# Reading a nanobody interface with an acetyltransferase domain

The starting design is a 124-residue nanobody that sits across a helix and neighbouring strands of its target, an N-acetyltransferase domain-containing protein from Eubacteriales.

Target: MSPLRFFTAEDPDMVWVRAIRRQVFVQDLGVPEQQEFDAADLPGADTVYALLAAEGCPLGTGRLQGAAENYKIGRIAFLPAARGQGSGRRLVTALVRRAAEQGAHRVPVDARLEAVGFYEKLGFVPCGQPFVQRGMRHLPMELTGAALRRLLGENDHDEEEK

Starting design: QVQLQESGGGLVQAGGSLRLSCAASEHFFSRYPMGWFRQAPGKEREFVAAIAAKGDLTYYADSVKGRFTISRDNAKRTQYLQMSSLKPEDTAVYYCAARDFRGLYYYSKPKYYWGQGTQVTVSS

Co-folded model of the target and the binder:
Amino acid sequence: MSPLRFFTAEDPDMVWVRAIRRQVFVQDLGVPEQQEFDAADLPGADTVYALLAAEGCPLGTGRLQGAAENYKIGRIAFLPAARGQGSGRRLVTALVRRAAEQGAHRVPVDARLEAVGFYEKLGFVPCGQPFVQRGMRHLPMELTGAALRRLLGENDHDEEEK
Amino acid sequence: QVQLQESGGGLVQAGGSLRLSCAASEHFFSRYPMGWFRQAPGKEREFVAAIAAKGDLTYYADSVKGRFTISRDNAKRTQYLQMSSLKPEDTAVYYCAARDFRGLYYYSKPKYYWGQGTQVTVSS
Repeated sequence: MSPLRFFTAEDPDMVWVRAIRRQVFVQDLGVPEQQEFDAADLPGADTVYALLAAEGCPLGTGRLQGAAENYKIGRIAFLPAARGQGSGRRLVTALVRRAAEQGAHRVPVDARLEAVGFYEKLGFVPCGQPFVQRGMRHLPMELTGAALRRLLGENDHDEEEK
Repeated sequence: QVQLQESGGGLVQAGGSLRLSCAASEHFFSRYPMGWFRQAPGKEREFVAAIAAKGDLTYYADSVKGRFTISRDNAKRTQYLQMSSLKPEDTAVYYCAARDFRGLYYYSKPKYYWGQGTQVTVSS
């Protein structure tokens, strides 16, 4: 099981978040470097980061931004070595669970078009019109209601480690 | 417990180059992402560079990007920081760091091992 950790922008593990996002979005997908980090990444934002790592390798990251029960998943990125191993499901489920623990009844994401199928398998549904962000096409999607409860009921029950 | 020993610090003229080394005692060195931090007098410790365990991912602070190169040799259990185009502002104690991802879980504190530091002084 790949370890996963939550933290905020002042944590030293932000170096790995920045490295993964730079590699995936800036280098591999061509996002201009100046556009990759935004206001949600500034000190004082209510952003929580997740880092997935295994065998000494930072493998993937995501963020949960928002407050007061209005949480949004974003910046989901995995290095090639982590793809196809269930790491995305685990990371997104952990972010959804954290949002729900903070009172969220709805968890939106702006999914890159290439990732829509992945989010659909987790129970997300489209909730708006496609748009372009950072030079990439996105589809707004959300997880709510029975689909949200089903996703959280599928966790591995490692509560004693928390 | 991972033990880290820096070497290669010293006095160098502005525009010069220096190579720092960090040797580790750990048999499983290849499982640890590594990095360099520095601390100038009267300032807080700041990030310089990081390298993943396999050497396939690196990251640099903006202040050193394009001038410093981090690398590692897992067979020698050593990481390196090649510093070029040095400036007086690079004067600091440089610390080797290893990140330990064992026991990682949702709210754990990050586990780092640190070397004792090596002084780099850049004269104008």

Numbering is sequential along each chain rather than by an antibody scheme. CDR1 and CDR2 cover the target's helix around Trp16 and its loop at Gly56, while CDR3 runs along the strand from Leu4 to Phe6.

All structures and binding changes here are computed, not measured. Each mutant is made from the best design so far, called the reference, and compared with it.

## Phe101→Leu

Problem: Is Phe101→Leu predicted to make this a weaker binder?

Solution: Not weaker, just about equivalent, so the reference stands. In CDR3, phenylalanine rests against the target's Leu51, Ala53, Gly56 and Pro58. Leucine keeps all but Leu51, suggesting that a smaller nonpolar side chain can serve here.

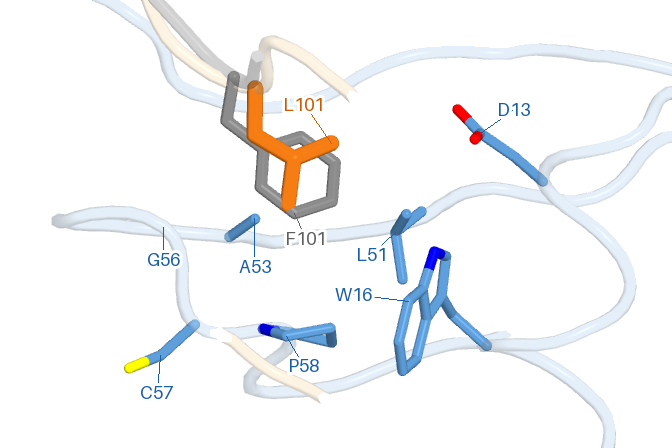
Phe101→Leu near target Leu51, Ala53, Gly56 and Pro58, with the old side chain gray, the new one orange and target residues blue. Here and below, any dashes link polar atoms that lie close in one sampled model; some don't hold up in repeat predictions, and the text doesn't count them.

## Tyr59→Phe/Tyr105→Trp

Problem: Would Tyr59→Phe/Tyr105→Trp strengthen the modelled grip?

Solution: No, it weakens the predicted grip, and the mutant is dropped. Phe59 in CDR2 keeps tyrosine's contacts with target Val15, Arg18, Ala19 and Arg22. In CDR3, Tyr105 leans on target Glu161, whereas tryptophan only grazes Leu4 and Arg5. Either mutation could be responsible.

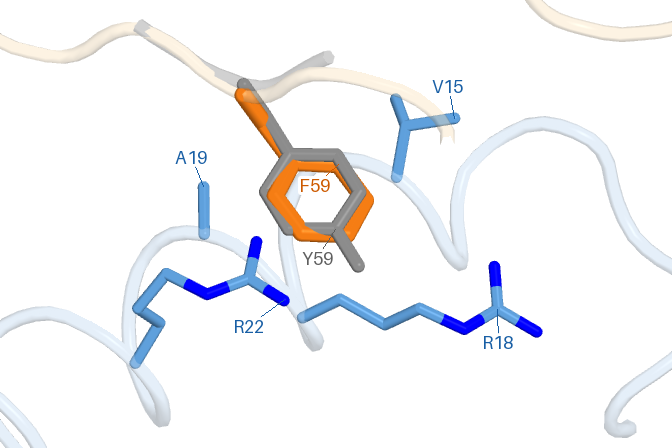
Tyr59→Phe beside target Val15, Arg18, Ala19 and Arg22.

## Leu104→Met

Problem: Would the Leu104→Met mutant be expected to bind more weakly than the reference, or more strongly?

Solution: More strongly, most likely, and it becomes the reference. Both CDR3 side chains lie against target Pro3, Leu4 and Arg5, while the binder's Phe101 now also reaches target Trp16. Flexible, unbranched methionine may settle better along the strand.

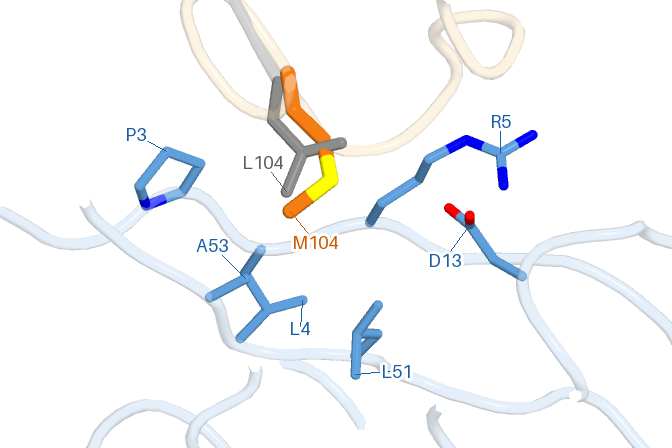
Leu104→Met beside target Pro3, Leu4 and Arg5.

## Phe101→Trp

Problem: What would you expect Phe101→Trp to do to binding, if anything?

Solution: Probably nothing, by prediction, so phenylalanine stays. The larger ring trades target Leu51 for Cys57 and keeps its other partners, while the binder's Tyr112 loses its hydrogen bond to target Asp13. Extra bulk seems tolerated but unrewarded.

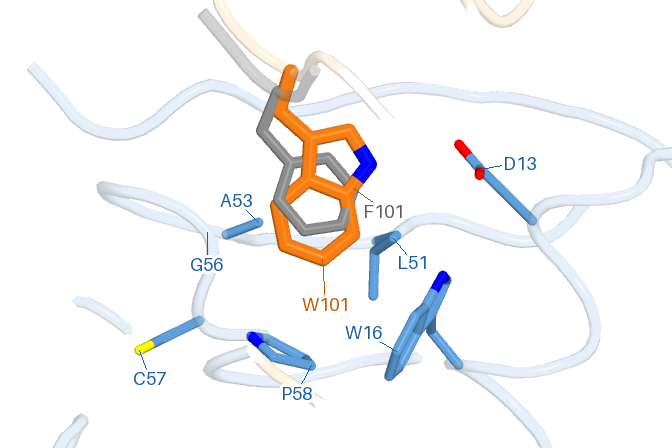
Phe101→Trp among target Trp16, Leu51, Cys57 and Pro58.

## Ala53→Tyr

Problem: Suppose we swap in Ala53→Tyr on the binder. Is that a predicted upgrade?

Solution: No, more of a wash, and it is set aside. This CDR2 alanine touches target Gly56 and shares a backbone hydrogen bond with it. Tyrosine gives that up to lean on Cys57, and nearby contacts reshuffle, perhaps offsetting the loss.

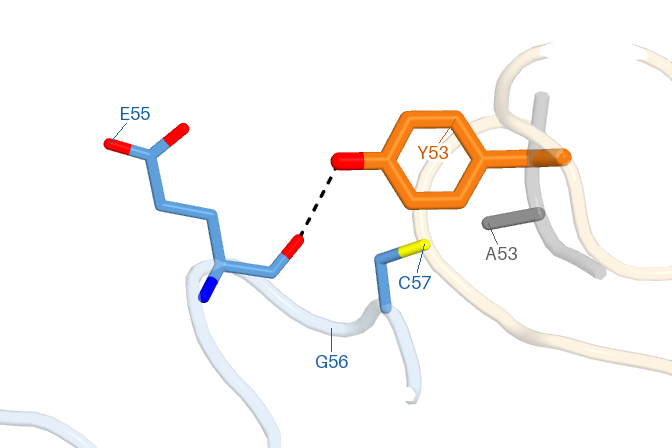
Binder Ala53→Tyr beside target Glu55, Gly56 and Cys57.

## Tyr59→Glu/Tyr105→Ser

Problem: What is the expected outcome of Tyr59→Glu/Tyr105→Ser?

Solution: Probably improved binding in the model, and both mutations carry forward. Tyr59 simply lies against the target's Arg18 and Arg22, whereas glutamate forms salt bridges with them and also touches Val15 and Ala19. Position 105 only brushes the target before and after. Charge pairing is the likely reason, though its effect is not isolated.

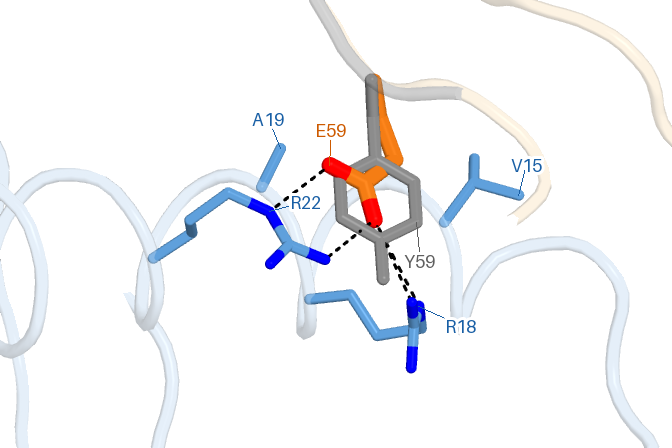
Tyr59→Glu beside target Val15, Arg18, Ala19 and Arg22.

## Pro33→Gln/Ile51→Val

Problem: Does Pro33→Gln/Ile51→Val make for a weaker binder in the model?

Solution: Yes, a weaker predicted binder, so neither is kept. Pro33 in CDR1 sits against target Trp16 and Gly56. Glutamine keeps Trp16, reaches Pro58 and hydrogen-bonds to the Gly56 backbone, but the binder's Ala53 and Leu57 lose packing. Binder position 51 hardly meets Trp16 either way. Compact proline may fit better, although valine could matter too.

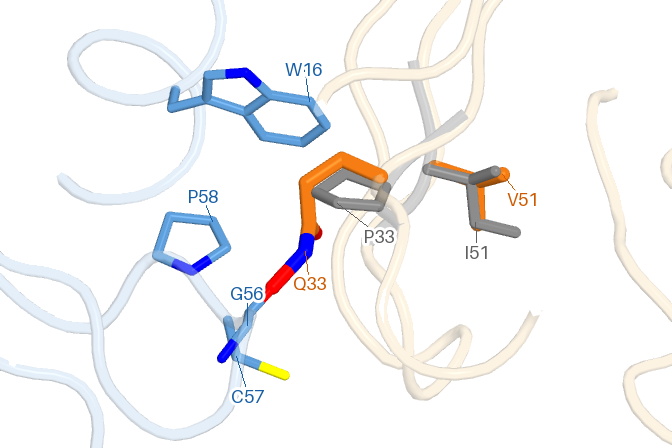
Pro33→Gln/Ile51→Val near target Trp16, Gly56 and Pro58.

## Phe101→Tyr

Problem: Would Phe101→Tyr tighten the computed hold on the target?

Solution: No, the predicted hold loosens, and phenylalanine remains. Tyrosine keeps target Ala53 and Gly56 but loses Trp16, Leu51 and Pro58. Since leucine and tryptophan are both tolerated, the trouble is probably a polar hydroxyl on a greasy patch, rather than size.

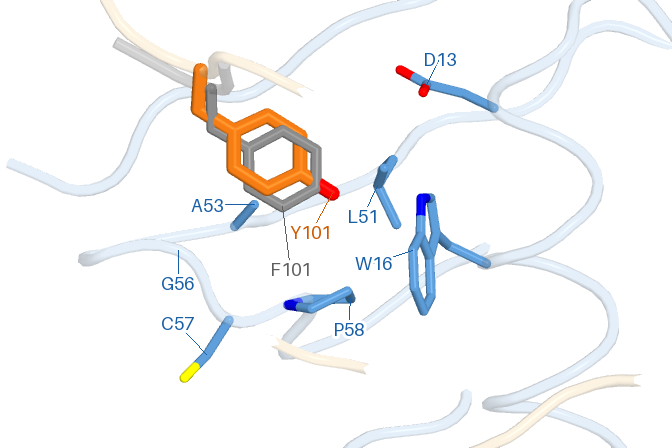
Phe101→Tyr among target Trp16, Leu51, Ala53, Gly56 and Pro58.

## Pro33→Leu/Ala50→Trp

Problem: Should we expect Pro33→Leu/Ala50→Trp to bind more weakly or more strongly?

Solution: Far more weakly, by prediction, and it is discarded. Both larger residues, in CDR1 and CDR2, keep touching target Trp16 and add Pro58. However, the binder's Glu59 loses its salt bridge to target Arg18, and its Leu57 leaves Pro58. Bulk around Trp16 may push CDR2 out of place.

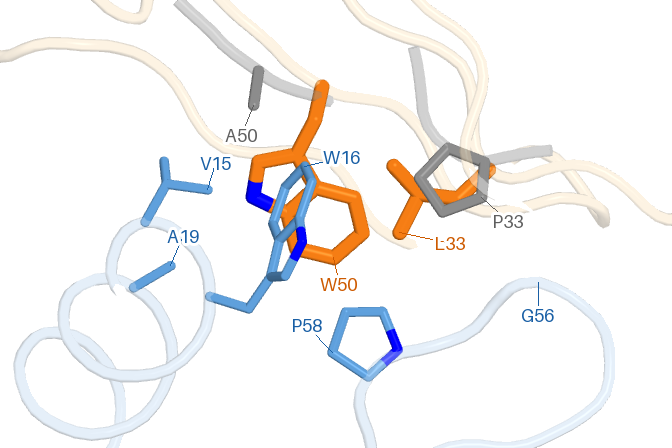
Pro33→Leu/Ala50→Trp around target Trp16, Gly56 and Pro58.

## Leu57→Asn/Tyr106→Arg

Problem: What do you expect from Leu57→Asn/Tyr106→Arg?

Solution: It probably weakens modelled binding, so the reference holds. Leu57 in CDR2 covers target Ala19 and Pro58, while asparagine only skims Ala19 and Gln23. In CDR3, Arg106 keeps tyrosine's backbone hydrogen bonds to target Leu4 and Phe6 but loses the Leu4 packing. It pairs with target Glu101, yet approaches positively charged Arg98. Lost nonpolar contact and repulsion may both contribute.

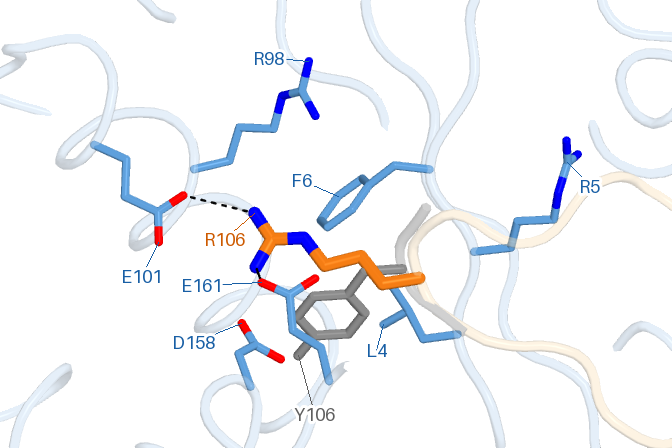
Tyr106→Arg near target Leu4, Phe6, Arg98 and Glu101.

## Tyr106→Asp/Tyr107→Asn

Problem: Suppose we try Tyr106→Asp/Tyr107→Asn. Is that an upgrade in the model?

Solution: No, a predicted downgrade, and both tyrosines stay. Asp106 forms a salt bridge with target Arg98 but loses the packing on Leu4 and Phe6, plus the backbone bond to Phe6. Position 107 goes from light contact to nothing lasting. Charge apparently makes a poor substitute for a ring along this strand.

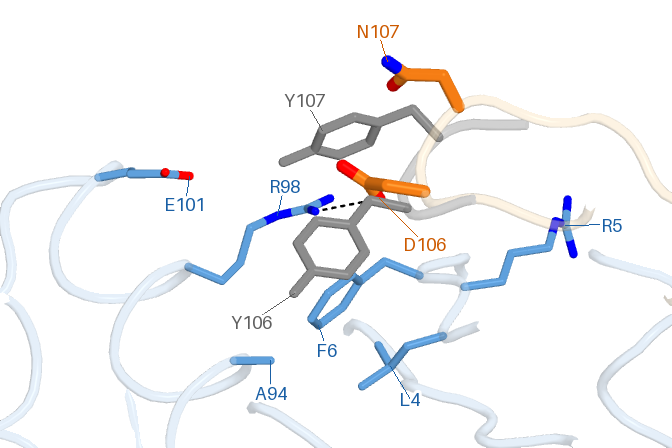
Tyr106→Asp/Tyr107→Asn near target Leu4, Phe6 and Arg98.

## Ala53→Pro/Tyr112→Phe

Problem: What outcome is expected from Ala53→Pro/Tyr112→Phe?

Solution: Probably improved binding, as computed, and this becomes the reference. Pro53 gives up alanine's backbone hydrogen bond but nestles against both Gly56 and Cys57 of the target. In CDR3, Phe112 rests on target Pro12 just as tyrosine does. Proline may stiffen CDR2 usefully, though neither mutation can be credited alone.

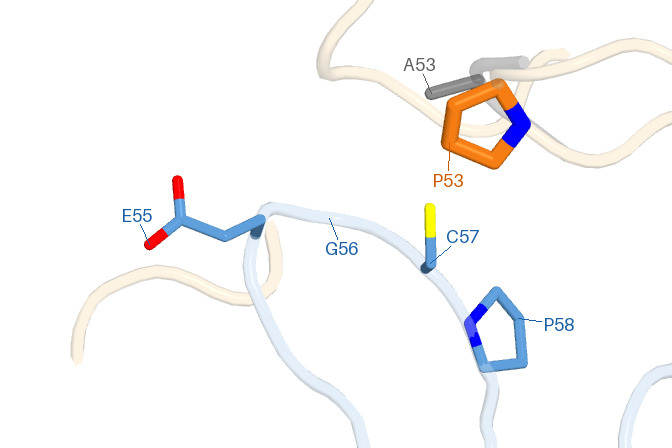
Binder Ala53→Pro beside target Gly56, Cys57 and Pro58.

## Leu57→Val/Arg99→Lys

Problem: Is Leu57→Val/Arg99→Lys predicted to leave us with a weaker binder?

Solution: Yes, a far weaker one, and it is not kept. Shorter Val57 retains target Ala19 and Gln23 but loses Trp16. In CDR3, Lys99 preserves arginine's salt bridge to target Asp13. The binder's Pro33, Pro53 and Lys54 also lose contacts at target Gly56 and Cys57, so these conservative swaps may shift the whole fit.

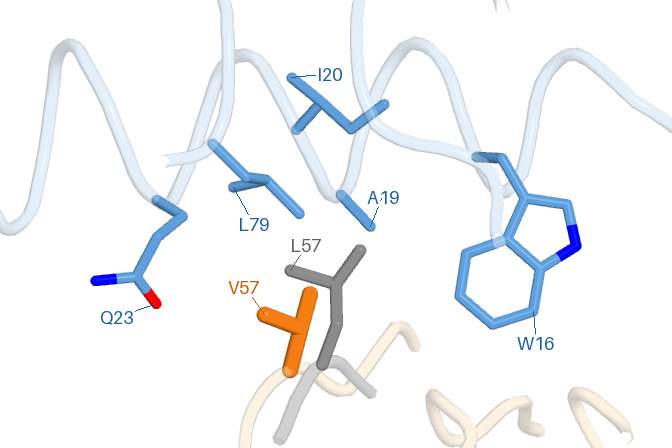
Leu57→Val beside target Trp16, Ala19 and Gln23.

## Tyr107→Arg

Problem: Would Tyr107→Arg strengthen the predicted grip?

Solution: No, computed binding stays roughly where it is, and tyrosine remains. It only grazes target Phe6, Arg98 and Glu101, and arginine finds no lasting partner. This position seems to contribute little, which points toward position 106 in the earlier Tyr106→Asp/Tyr107→Asn result.

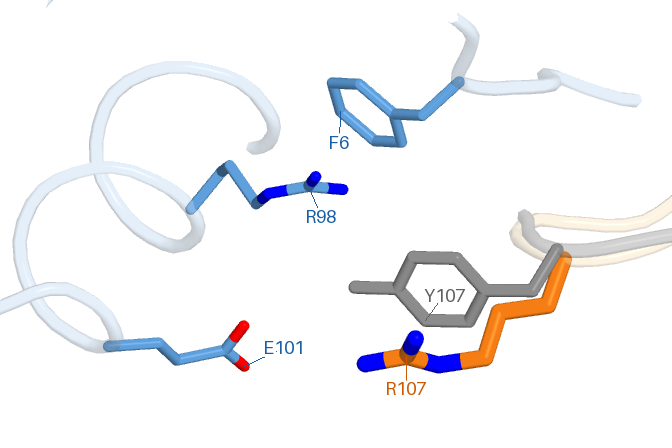
Tyr107→Arg near target Phe6, Arg98 and Glu101.

## Arg99→His

Problem: Would the Arg99→His mutant be expected to bind more weakly or more strongly?

Solution: Far more weakly, the model suggests, so arginine stays. Shorter, mostly neutral histidine reduces the salt bridge with target Asp13 to a hydrogen bond, a loss that apparently outweighs escaping the like charge of target Arg5. The lysine mutant keeps the bridge and still fares badly, so arginine's shape may matter too, though Leu57→Val clouds that comparison.

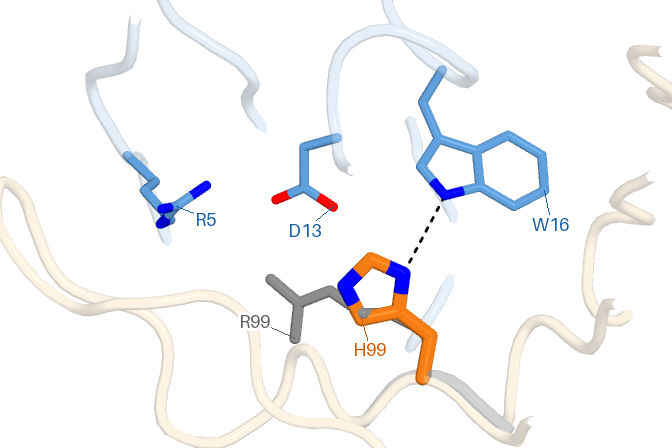
Arg99→His near target Arg5, Asp13 and Trp16.

## What this target wants

The best design carries Ala53→Pro/Tyr59→Glu/Leu104→Met/Tyr105→Ser/Tyr112→Phe. It is predicted to bind far better than the start, with a confidently modelled interface.

Final design: QVQLQESGGGLVQAGGSLRLSCAASEHFFSRYPMGWFRQAPGKEREFVAAIAPKGDLTEYADSVKGRFTISRDNAKRTQYLQMSSLKPEDTAVYYCAARDFRGMSYYSKPKFYWGQGTQVTVSS

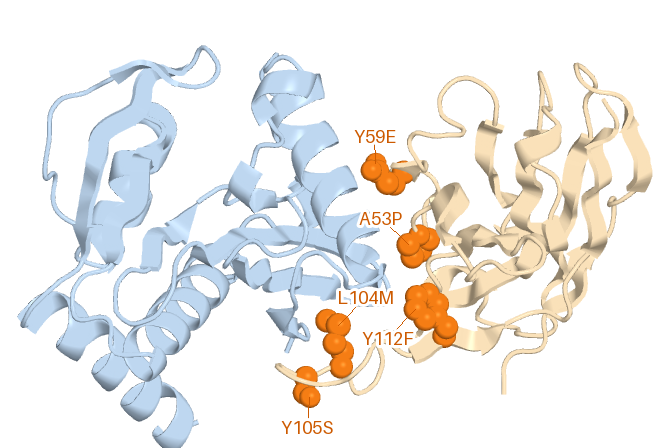
The final complex, with the target pale blue, the binder pale orange and side chains that differ from the start as orange spheres.

The predictions favor matching charges along the target's helix: binder Arg99 against Asp13, and binder Glu59 against Arg18 and Arg22. Around the target's Trp16 and Gly56, they favor compact residues at binder positions 33, 50 and 53, leucine at 57, and a hydrophobic side chain without a hydroxyl at 101. Along the target's strand, they favor binder Met104 and Tyr106, with the latter's backbone hydrogen bonds intact. Binder Phe112 covers target Pro12, while positions 105 and 107 make little contact.

They argue against replacing Arg99, enlarging positions 33 and 50 together, shortening Leu57, or trading the ring at 106 for a charge, although the last three lessons rest on paired mutations.